Student: The target is a bacterial PilZ domain-containing protein: MADSVDSMEKRRHQRRKVKITALLKMGIYLSGRGYAKDISLSGMCLVAPNLFKFIKQSQINDYLGAHIRIMFPSHALTVTGTLVRIDSAKGEGALAITNTSNDDAWQNICSG

The starting binder is a nanobody: EVQLVESGGGLVQAGGSLRLSCVASGIHERQSSGAWYRQPPGNERDWVATIMNRMIHMADSVKGRFTVSRDNAKNTLYLQMNSLEPEDTATYYCWDGQTTIWGQGTLVTVSS

Here is the predicted structure of the unmutated complex.
């Protein structure tokens, strides 16, 4: 029982390296284009310099916990979550996923 | 429950123009984003264009010829297609970023 639960939790966080074009939205006015560089059932890392490089180091804590919406055009899929880390120098952000427009499709993309 | 209805397709000669419309209806709140896809005869559905807030992202094959826009007051998404080529022949579908149910689409046929 404990091993089975631990195995499912490890698969939920297991990251698959990808390069999937992503369109990102935070709030009404902030949007950016980039790609997901790794994904899991519970999260992803996004590369979007046109969004994350413009967040000053002193502002990072103001954006942590912000809701972010990701559209993946190639898969007609939307994923929503909260920002948990920003690396403004690299133009990257990490997202904890809270919702998808199609959970089965997301699970299939993360498989592998 | 959002229902998407595409219109504006038809037969047009190569080099011509068409403007497609997508009206979203239902109880759902207006979305600030939308996308267009197309399915050529006998082929899979391909992404064409996305608008998210003020950001526009176009597939390479249509850049400079197609434009996407949205009229939030009318809850209508548009695709302006100029300099049409026979390879643009397809059924065109819109997507609001959330629904998993495609509309019937609108057929565009470009004759040489």
């Amino acid at each position: 029982m404990a091993d089975s639960v631990d195995s499912m939790e490890k698969r939920r966080h297991q990251r698959r390296k990808v390069k999937i074009t992503a369109l990102l939205k935070m709030g009404i006015y902030l949007s950016g284009r980039g790609y997901a560089k790794d994904i899991s059932l519970s999260g992803m890392c996004l590369v979007a310099p046109n969004l994350f490089k413009f967040i000053k180091q002193s502002q990072i804590n103001d954006y942590l916990g912000a809701h972010i919406r990701i559209m993946f055009p190639s898969h007609a899929l939307t994923v929503t979550g909260t920002l948990v880390r920003i690396d403004s120098a690299k133009g990257e952000g990490a997202l904890a996923i809270t919702n998808t427009s199609n959970d089965d499709a997301w699970q299939n993309i993360c498989s592998g | 429950e959002v229902q998407l209805v595409e219109s504006g397709g038809g037969l047009v000669q190569a080099g011509g123009s068409l403007r497609l419309s997508c009206v979203a209806s239902g109880i759902h709140e207006r979305q600030s984003s939308g996308a267009w896809y197309r399915q050529p005869p006998g082929n899979e559905r391909d992404w064409v264009a996305t608008i998210m807030n003020r950001m526009i992202h176009m597939a390479d094959s249509v850049k400079g010829r197609f434009t996407v826009s949205r009229d939030n007051a009318k809850n209508t998404l548009y695709l302006q297609m100029n300099s049409l080529e026979p390879e643009d022949t397809a059924t065109y579908y819109c997507w609001d970023g959330q629904t998993t149910i495609w509309g019937q689409g609108t057929l565009v046929t470009v004759s040489s």

Where do they meet?

Tutor: On a mostly stranded surface of the target, including L23, K25, R33, R69, M71, A76 and T78, plus loop residues such as I28 and P73. The nanobody, numbered sequentially along its chain, uses its CDR loops and some framework. All structures and binding effects here are model predictions, not experimental findings. Each round compares one binder swap with the parent sequence, the best design so far.

Student: Is N53->L, in CDR2, a stronger or weaker binder than the parent sequence?

Tutor: Neither, it is predicted to be about on par. Asparagine hydrogen-bonds to the target's K25 and the backbone of I28. Leucine instead rests against K25, I28 and Y29, perhaps making up for the lost bonds. N53 stays.

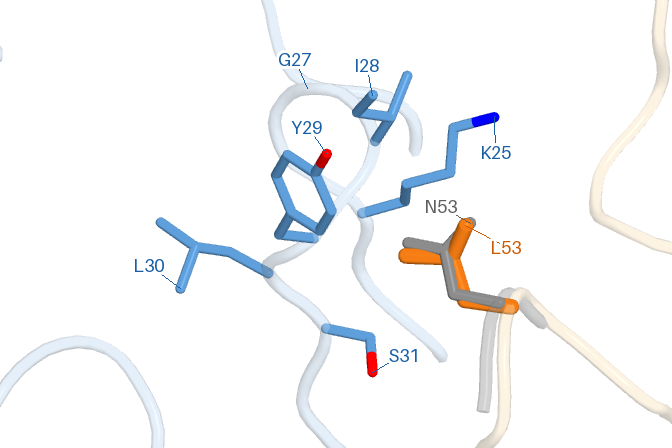
N53->L beside target K25, I28 and Y29, with the old side chain gray, the new one orange and target residues blue. The close-ups each come from a single predicted structure, whose polar contacts are dashed; the description keeps to bonds found in a majority of the models.

Student: What is the expected outcome of R54->L, next door?

Tutor: Likely comparable to the parent sequence. Neither side chain holds a lasting contact with the target, which may explain the indifference, although binder M55 slips off target L23. R54 stays.

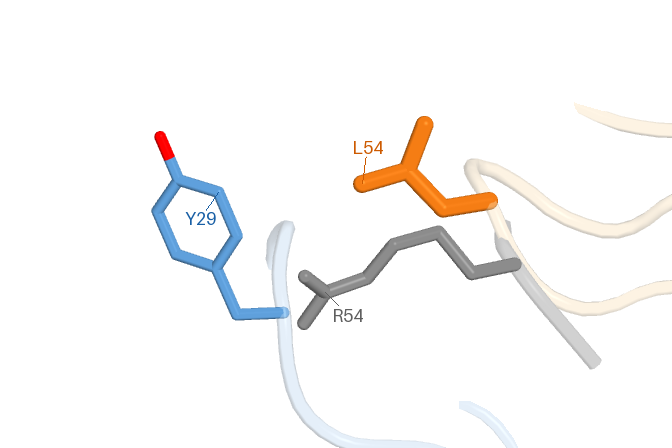
R54->L near target Y29.

Student: Does G97->R, in CDR3, reduce affinity?

Tutor: Yes, the predicted drop is large. Glycine's backbone hydrogen-bonds to target T78, while the arginine variant has no reliable docked position. A long, positive side chain may be unwelcome so near the target's R69.

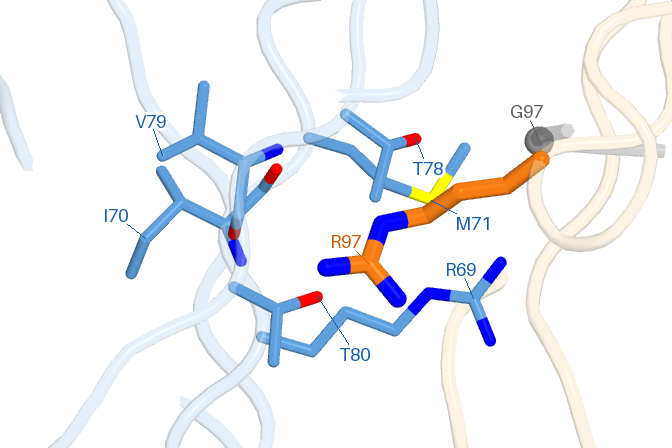
G97->R overlaid on the earlier design's pose, with target R69, M71 and T78.

Student: What does W95->H, also in CDR3, do to binding?

Tutor: Decline, and a steep one in the predictions. Tryptophan lies against target M71, A76 and L77. With histidine the model cannot place the binder confidently, so I infer that a smaller, more polar ring covers this hydrophobic patch poorly.

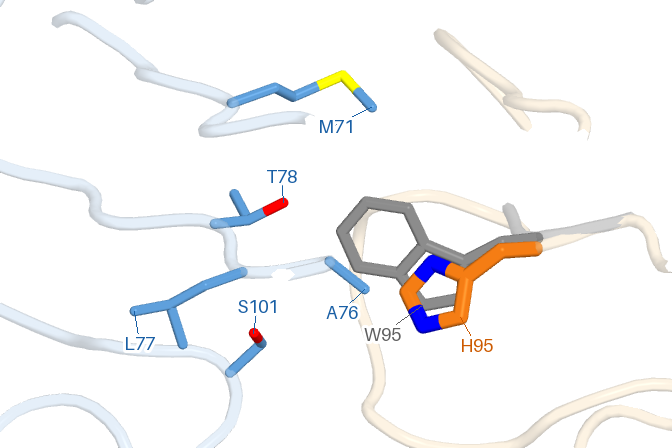
W95->H overlaid on the earlier design's pose, with target M71, A76 and L77.

Student: Is T50->S, in CDR2, worse at binding than the parent sequence?

Tutor: Yes, it is predicted to be worse. Threonine nestles against target L23 and M71. Serine lacks its methyl group, which may supply that fit, but the variant's pose is too uncertain to tell.

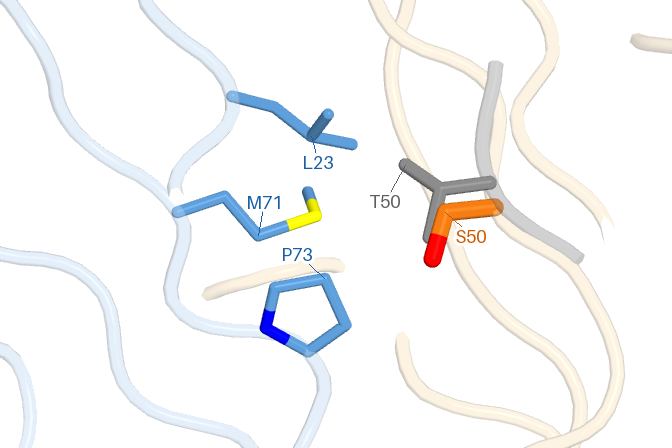
T50->S with target L23, M71 and P73.

Student: Would G97->D hurt how the binder sticks?

Tutor: No, it should help, actually. Aspartate keeps the backbone bond to target T78 and adds a salt bridge to R69. Binder S33 and Q98 also gain hydrogen bonds to R69, though N53 loses its bond to target K25. Charge pairing plausibly explains why aspartate succeeds where arginine fails. The parent sequence now carries D97.

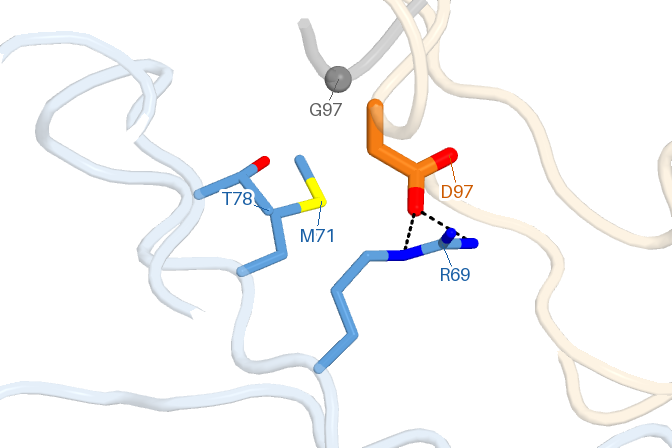
G97->D with target R69, M71 and T78.

Student: Is T50->W stronger or weaker?

Tutor: Much weaker, by prediction. In place of threonine's contacts with target L23 and M71, there is no trustworthy pose. Tryptophan probably overfills a space that serine underfills.

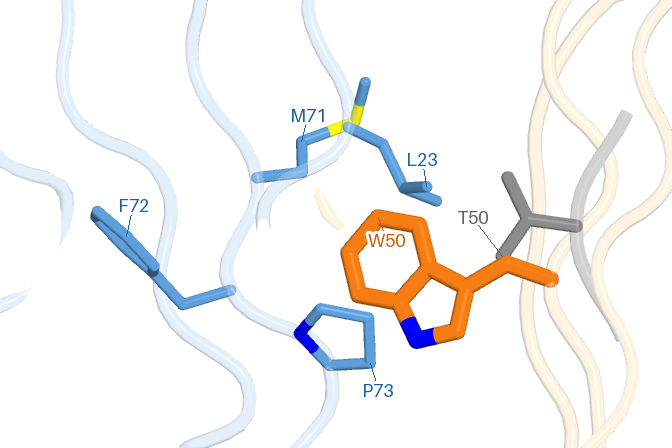
T50->W with target L23, M71 and P73.

Student: What should we expect from S32->G, in CDR1?

Tutor: Binding is likely comparable. Serine's hydrogen bond to target K25 goes, with nothing in its place, as do the bonds from binder S33 and Q98 to target R69. The contacts don't explain why this costs so little. S32 stays.

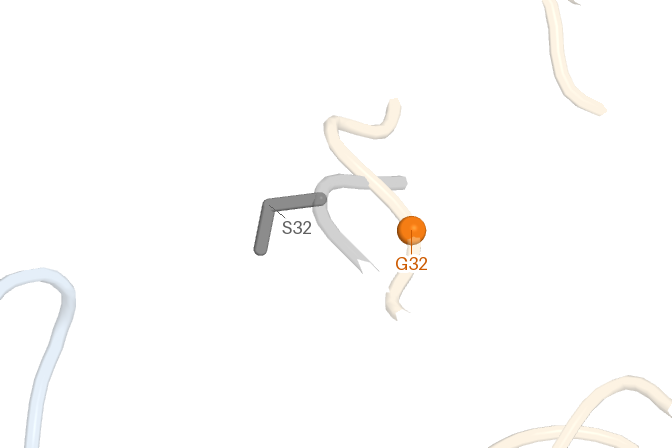
S32->G with the old binder overlaid on the new pose and no target residue close enough to draw.

Student: Does H57->F, in CDR2, reduce affinity?

Tutor: No, it raises the predicted affinity. Histidine sits against target L23 and R33, and phenylalanine keeps both while adding G32. Binder M52 gains a backbone hydrogen bond to target S31, and N53 recovers its bond to K25. A nonpolar ring probably suits the leucine and the arginine's hydrocarbon stem better. F57 joins the parent sequence.

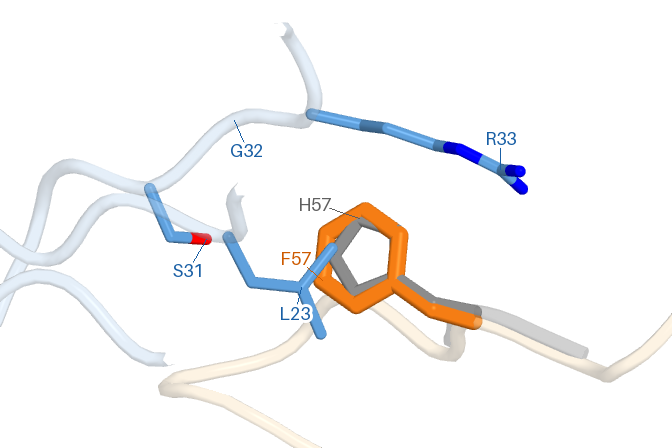
H57->F with target L23, G32 and R33.

Student: A verdict on N53->G?

Tutor: Decline, the model says. Here asparagine touches target K25 and I28 and hydrogen-bonds to K25 and the L30 backbone. Glycine holds none of these, and binder T50 comes off target M71. A new bond from binder S32 to K25 apparently cannot compensate.

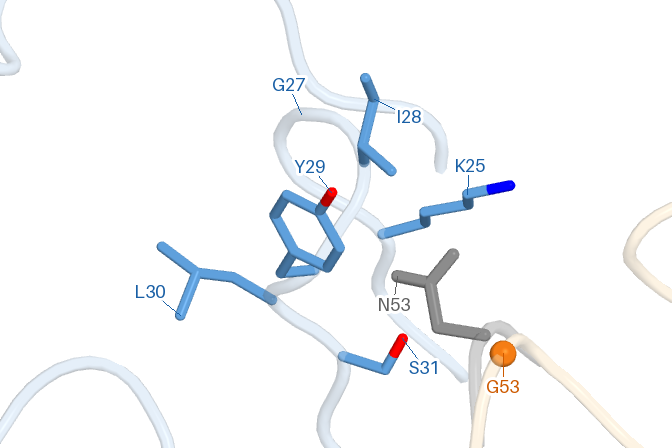
N53->G with target K25, I28 and L30.

Student: Is D97->E worse than the parent sequence?

Tutor: Yes, it is expected to bind worse. Glutamate keeps the salt bridge to target R69 and the backbone bond to T78, and even touches M71. But binder S33 loses its bond to R69, N53 its bond to K25, and W95 its contact with L77. The extra methylene may nudge the surrounding interface out of place.

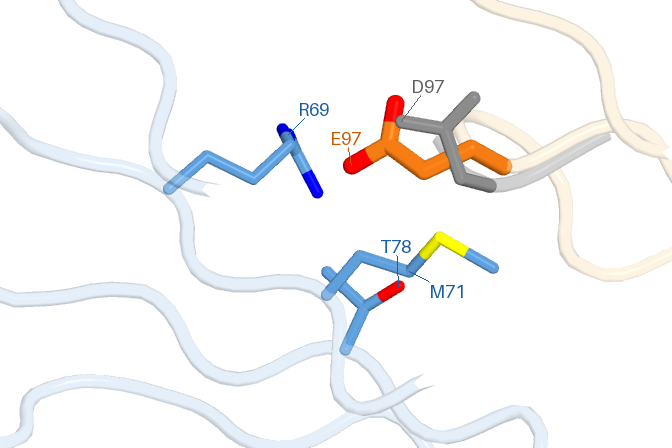
D97->E with target R69, M71 and T78.

Student: Would D97->A hurt?

Tutor: Yes, it's predicted to hurt badly. The backbone bond to target T78 survives, but the salt bridge goes, along with the same three contacts that glutamate loses. Comparing the two suggests that the negative charge matters, and that aspartate's length delivers it best.

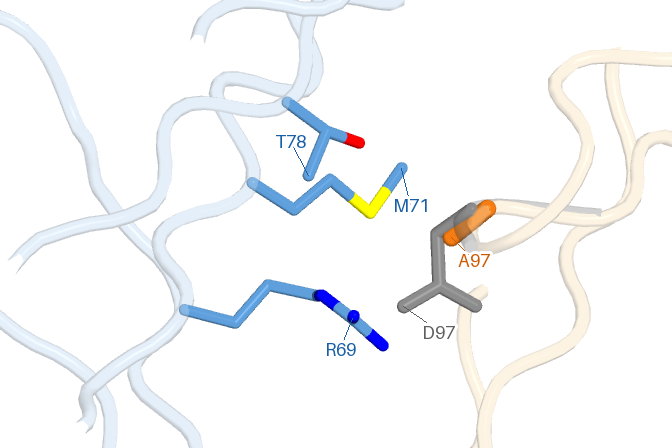
D97->A with target R69, M71 and T78.

Student: Is M58->Y, in CDR2, stronger or weaker?

Tutor: Neither, it is modelled as about level. Methionine only grazes target R33. The tyrosine variant hydrogen-bonds to R33 through its backbone, which needs no particular side chain, and binder R54 picks up target Y29. M58 stays.

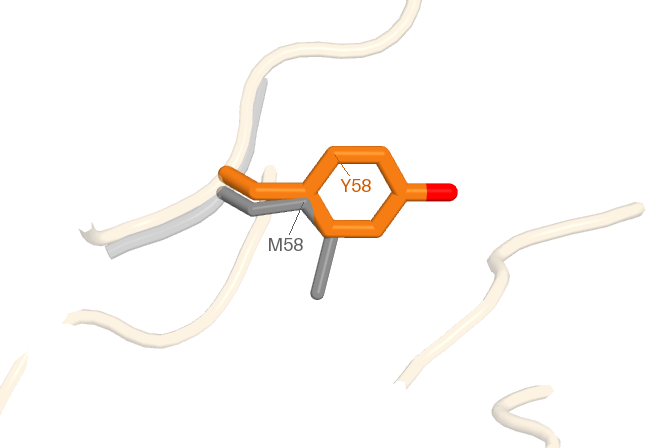
M58->Y, with no target residue close enough to draw.

Student: What is the expected outcome of N53->W?

Tutor: Likely impaired, and severely. Tryptophan touches only target Y29, giving up asparagine's contacts with K25, I28 and L30. Binder M52 also loses its backbone bond to S31, and Q98 its contact with R69. Since leucine is tolerated in an earlier parent sequence, the trouble is probably bulk more than lost polarity.

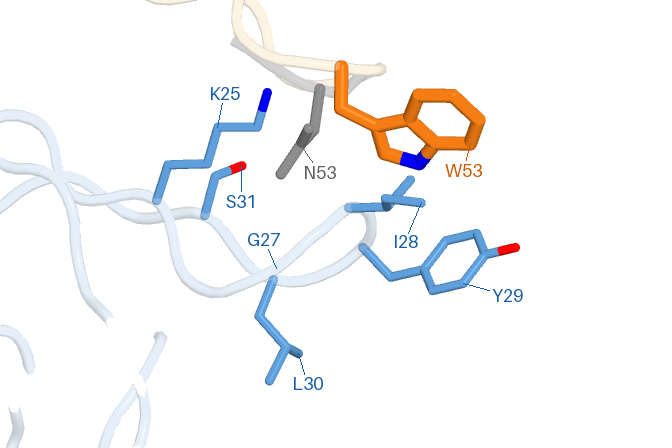
N53->W with target K25, I28, Y29 and L30.

Student: Does T100->Q, in CDR3, reduce affinity?

Tutor: Yes, sharply, according to the model. Glutamine keeps threonine's contact with target S101 and adds a hydrogen bond to it, while binder S32 gains one to K25. However, binder W95 leaves target L77, and D97 loses its backbone bond to T78. The longer side chain may unseat CDR3.

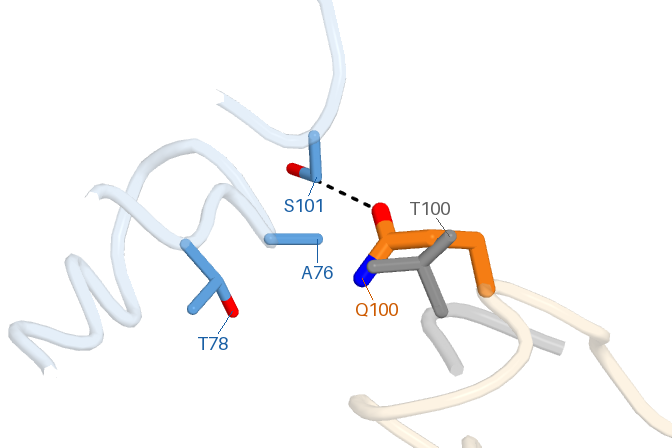
T100->Q with target A76, T78 and S101.

Student: How would you sum up M55->D, in CDR2?

Tutor: Improvement, as predicted. In this parent sequence methionine merely brushes target S31, whereas aspartate hydrogen-bonds to it. Binder S33 also settles against target K25. A short polar group seems a better partner for serine than a loosely held greasy one. D55 is carried forward.

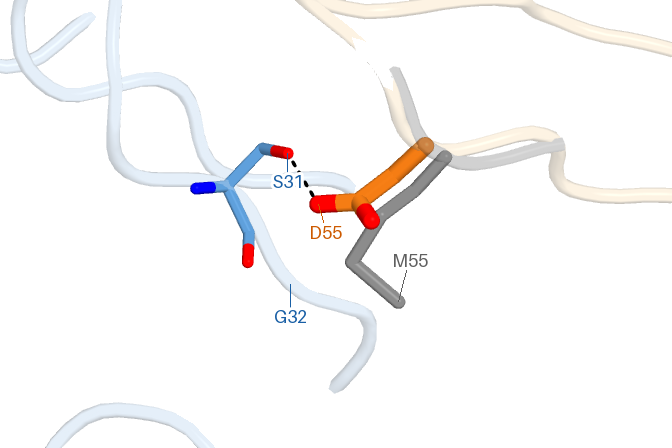
M55->D with target S31 and G32.

Student: Is T100->H worse at binding?

Tutor: Yes, the prediction is worse. Histidine touches target S101 just as threonine does, but binder D97 loses contact with target M71, and Q98 its hydrogen bond to R69. As with glutamine, a larger residue here seems to disturb the rest of CDR3.

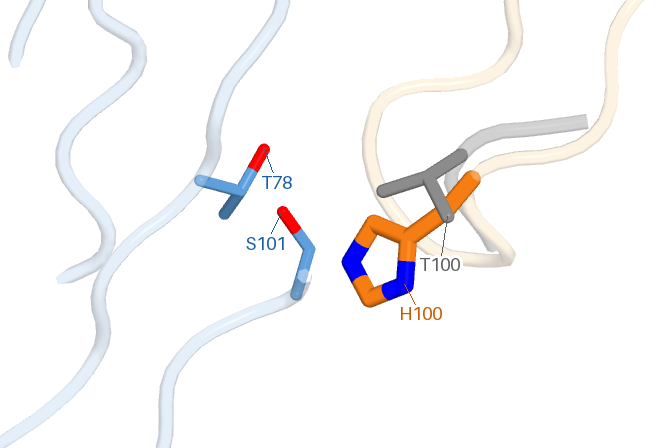
T100->H with target T78 and S101.

Student: With D55 in place, would N53->G hurt?

Tutor: Yes, it's predicted to hurt here too. Asparagine now lies against target K25 and I28, hydrogen-bonding to K25 and the backbones of G27 and L30. Glycine scarcely reaches K25, while binder M52 lets go of target S31 and S33 of K25. The side chain at 53 seems to steady its neighbours as well.

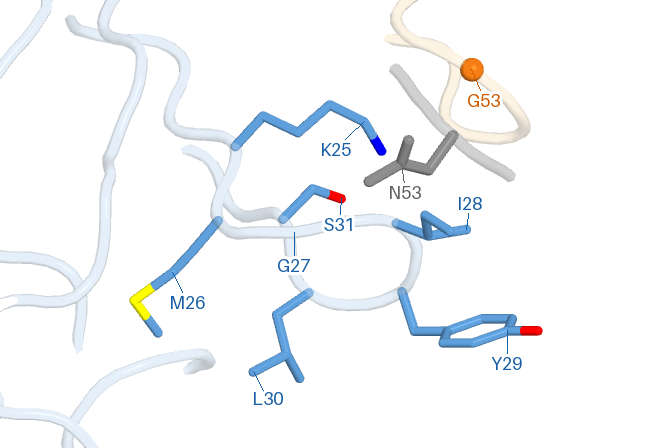
N53->G in the D55 design, with target K25, G27, I28 and L30.

Student: Which design is best overall?

Tutor: The one combining G97->D, H57->F and M55->D. It has a confidently modelled interface and is predicted to bind far better than the start. Its sequence is: EVQLVESGGGLVQAGGSLRLSCVASGIHERQSSGAWYRQPPGNERDWVATIMNRDIFMADSVKGRFTVSRDNAKNTLYLQMNSLEPEDTATYYCWDDQTTIWGQGTLVTVSS

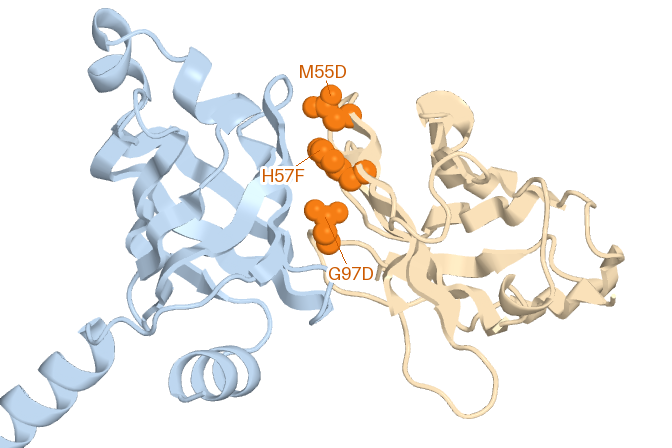
The final complex, with the target pale blue, the binder pale orange and the side chains that differ from the start as orange spheres.

Student: So what does this target want from a binder?

Tutor: The predictions favor a short acid at binder position 97, pairing with target R69 while its backbone bonds to T78. They favor tryptophan at 95 over the target's M71, A76 and L77, threonine at 50 against L23 and M71, and phenylalanine at 57 along L23, G32 and R33. Aspartate at 55 suits target S31, and a mid-sized residue such as asparagine at 53 suits K25 and the adjoining loop. Binder Y37, W47, M52 and W102 also line the interface, though no swap tests them, while 32, 54 and 58 each tolerate the one swap tried.

The predictions argue against a positive, neutral or longer replacement for D97, histidine at 95, shrinking or greatly enlarging 50 or 53, and larger side chains at 100. An added contact seems to be worth little if it unseats the ones around it.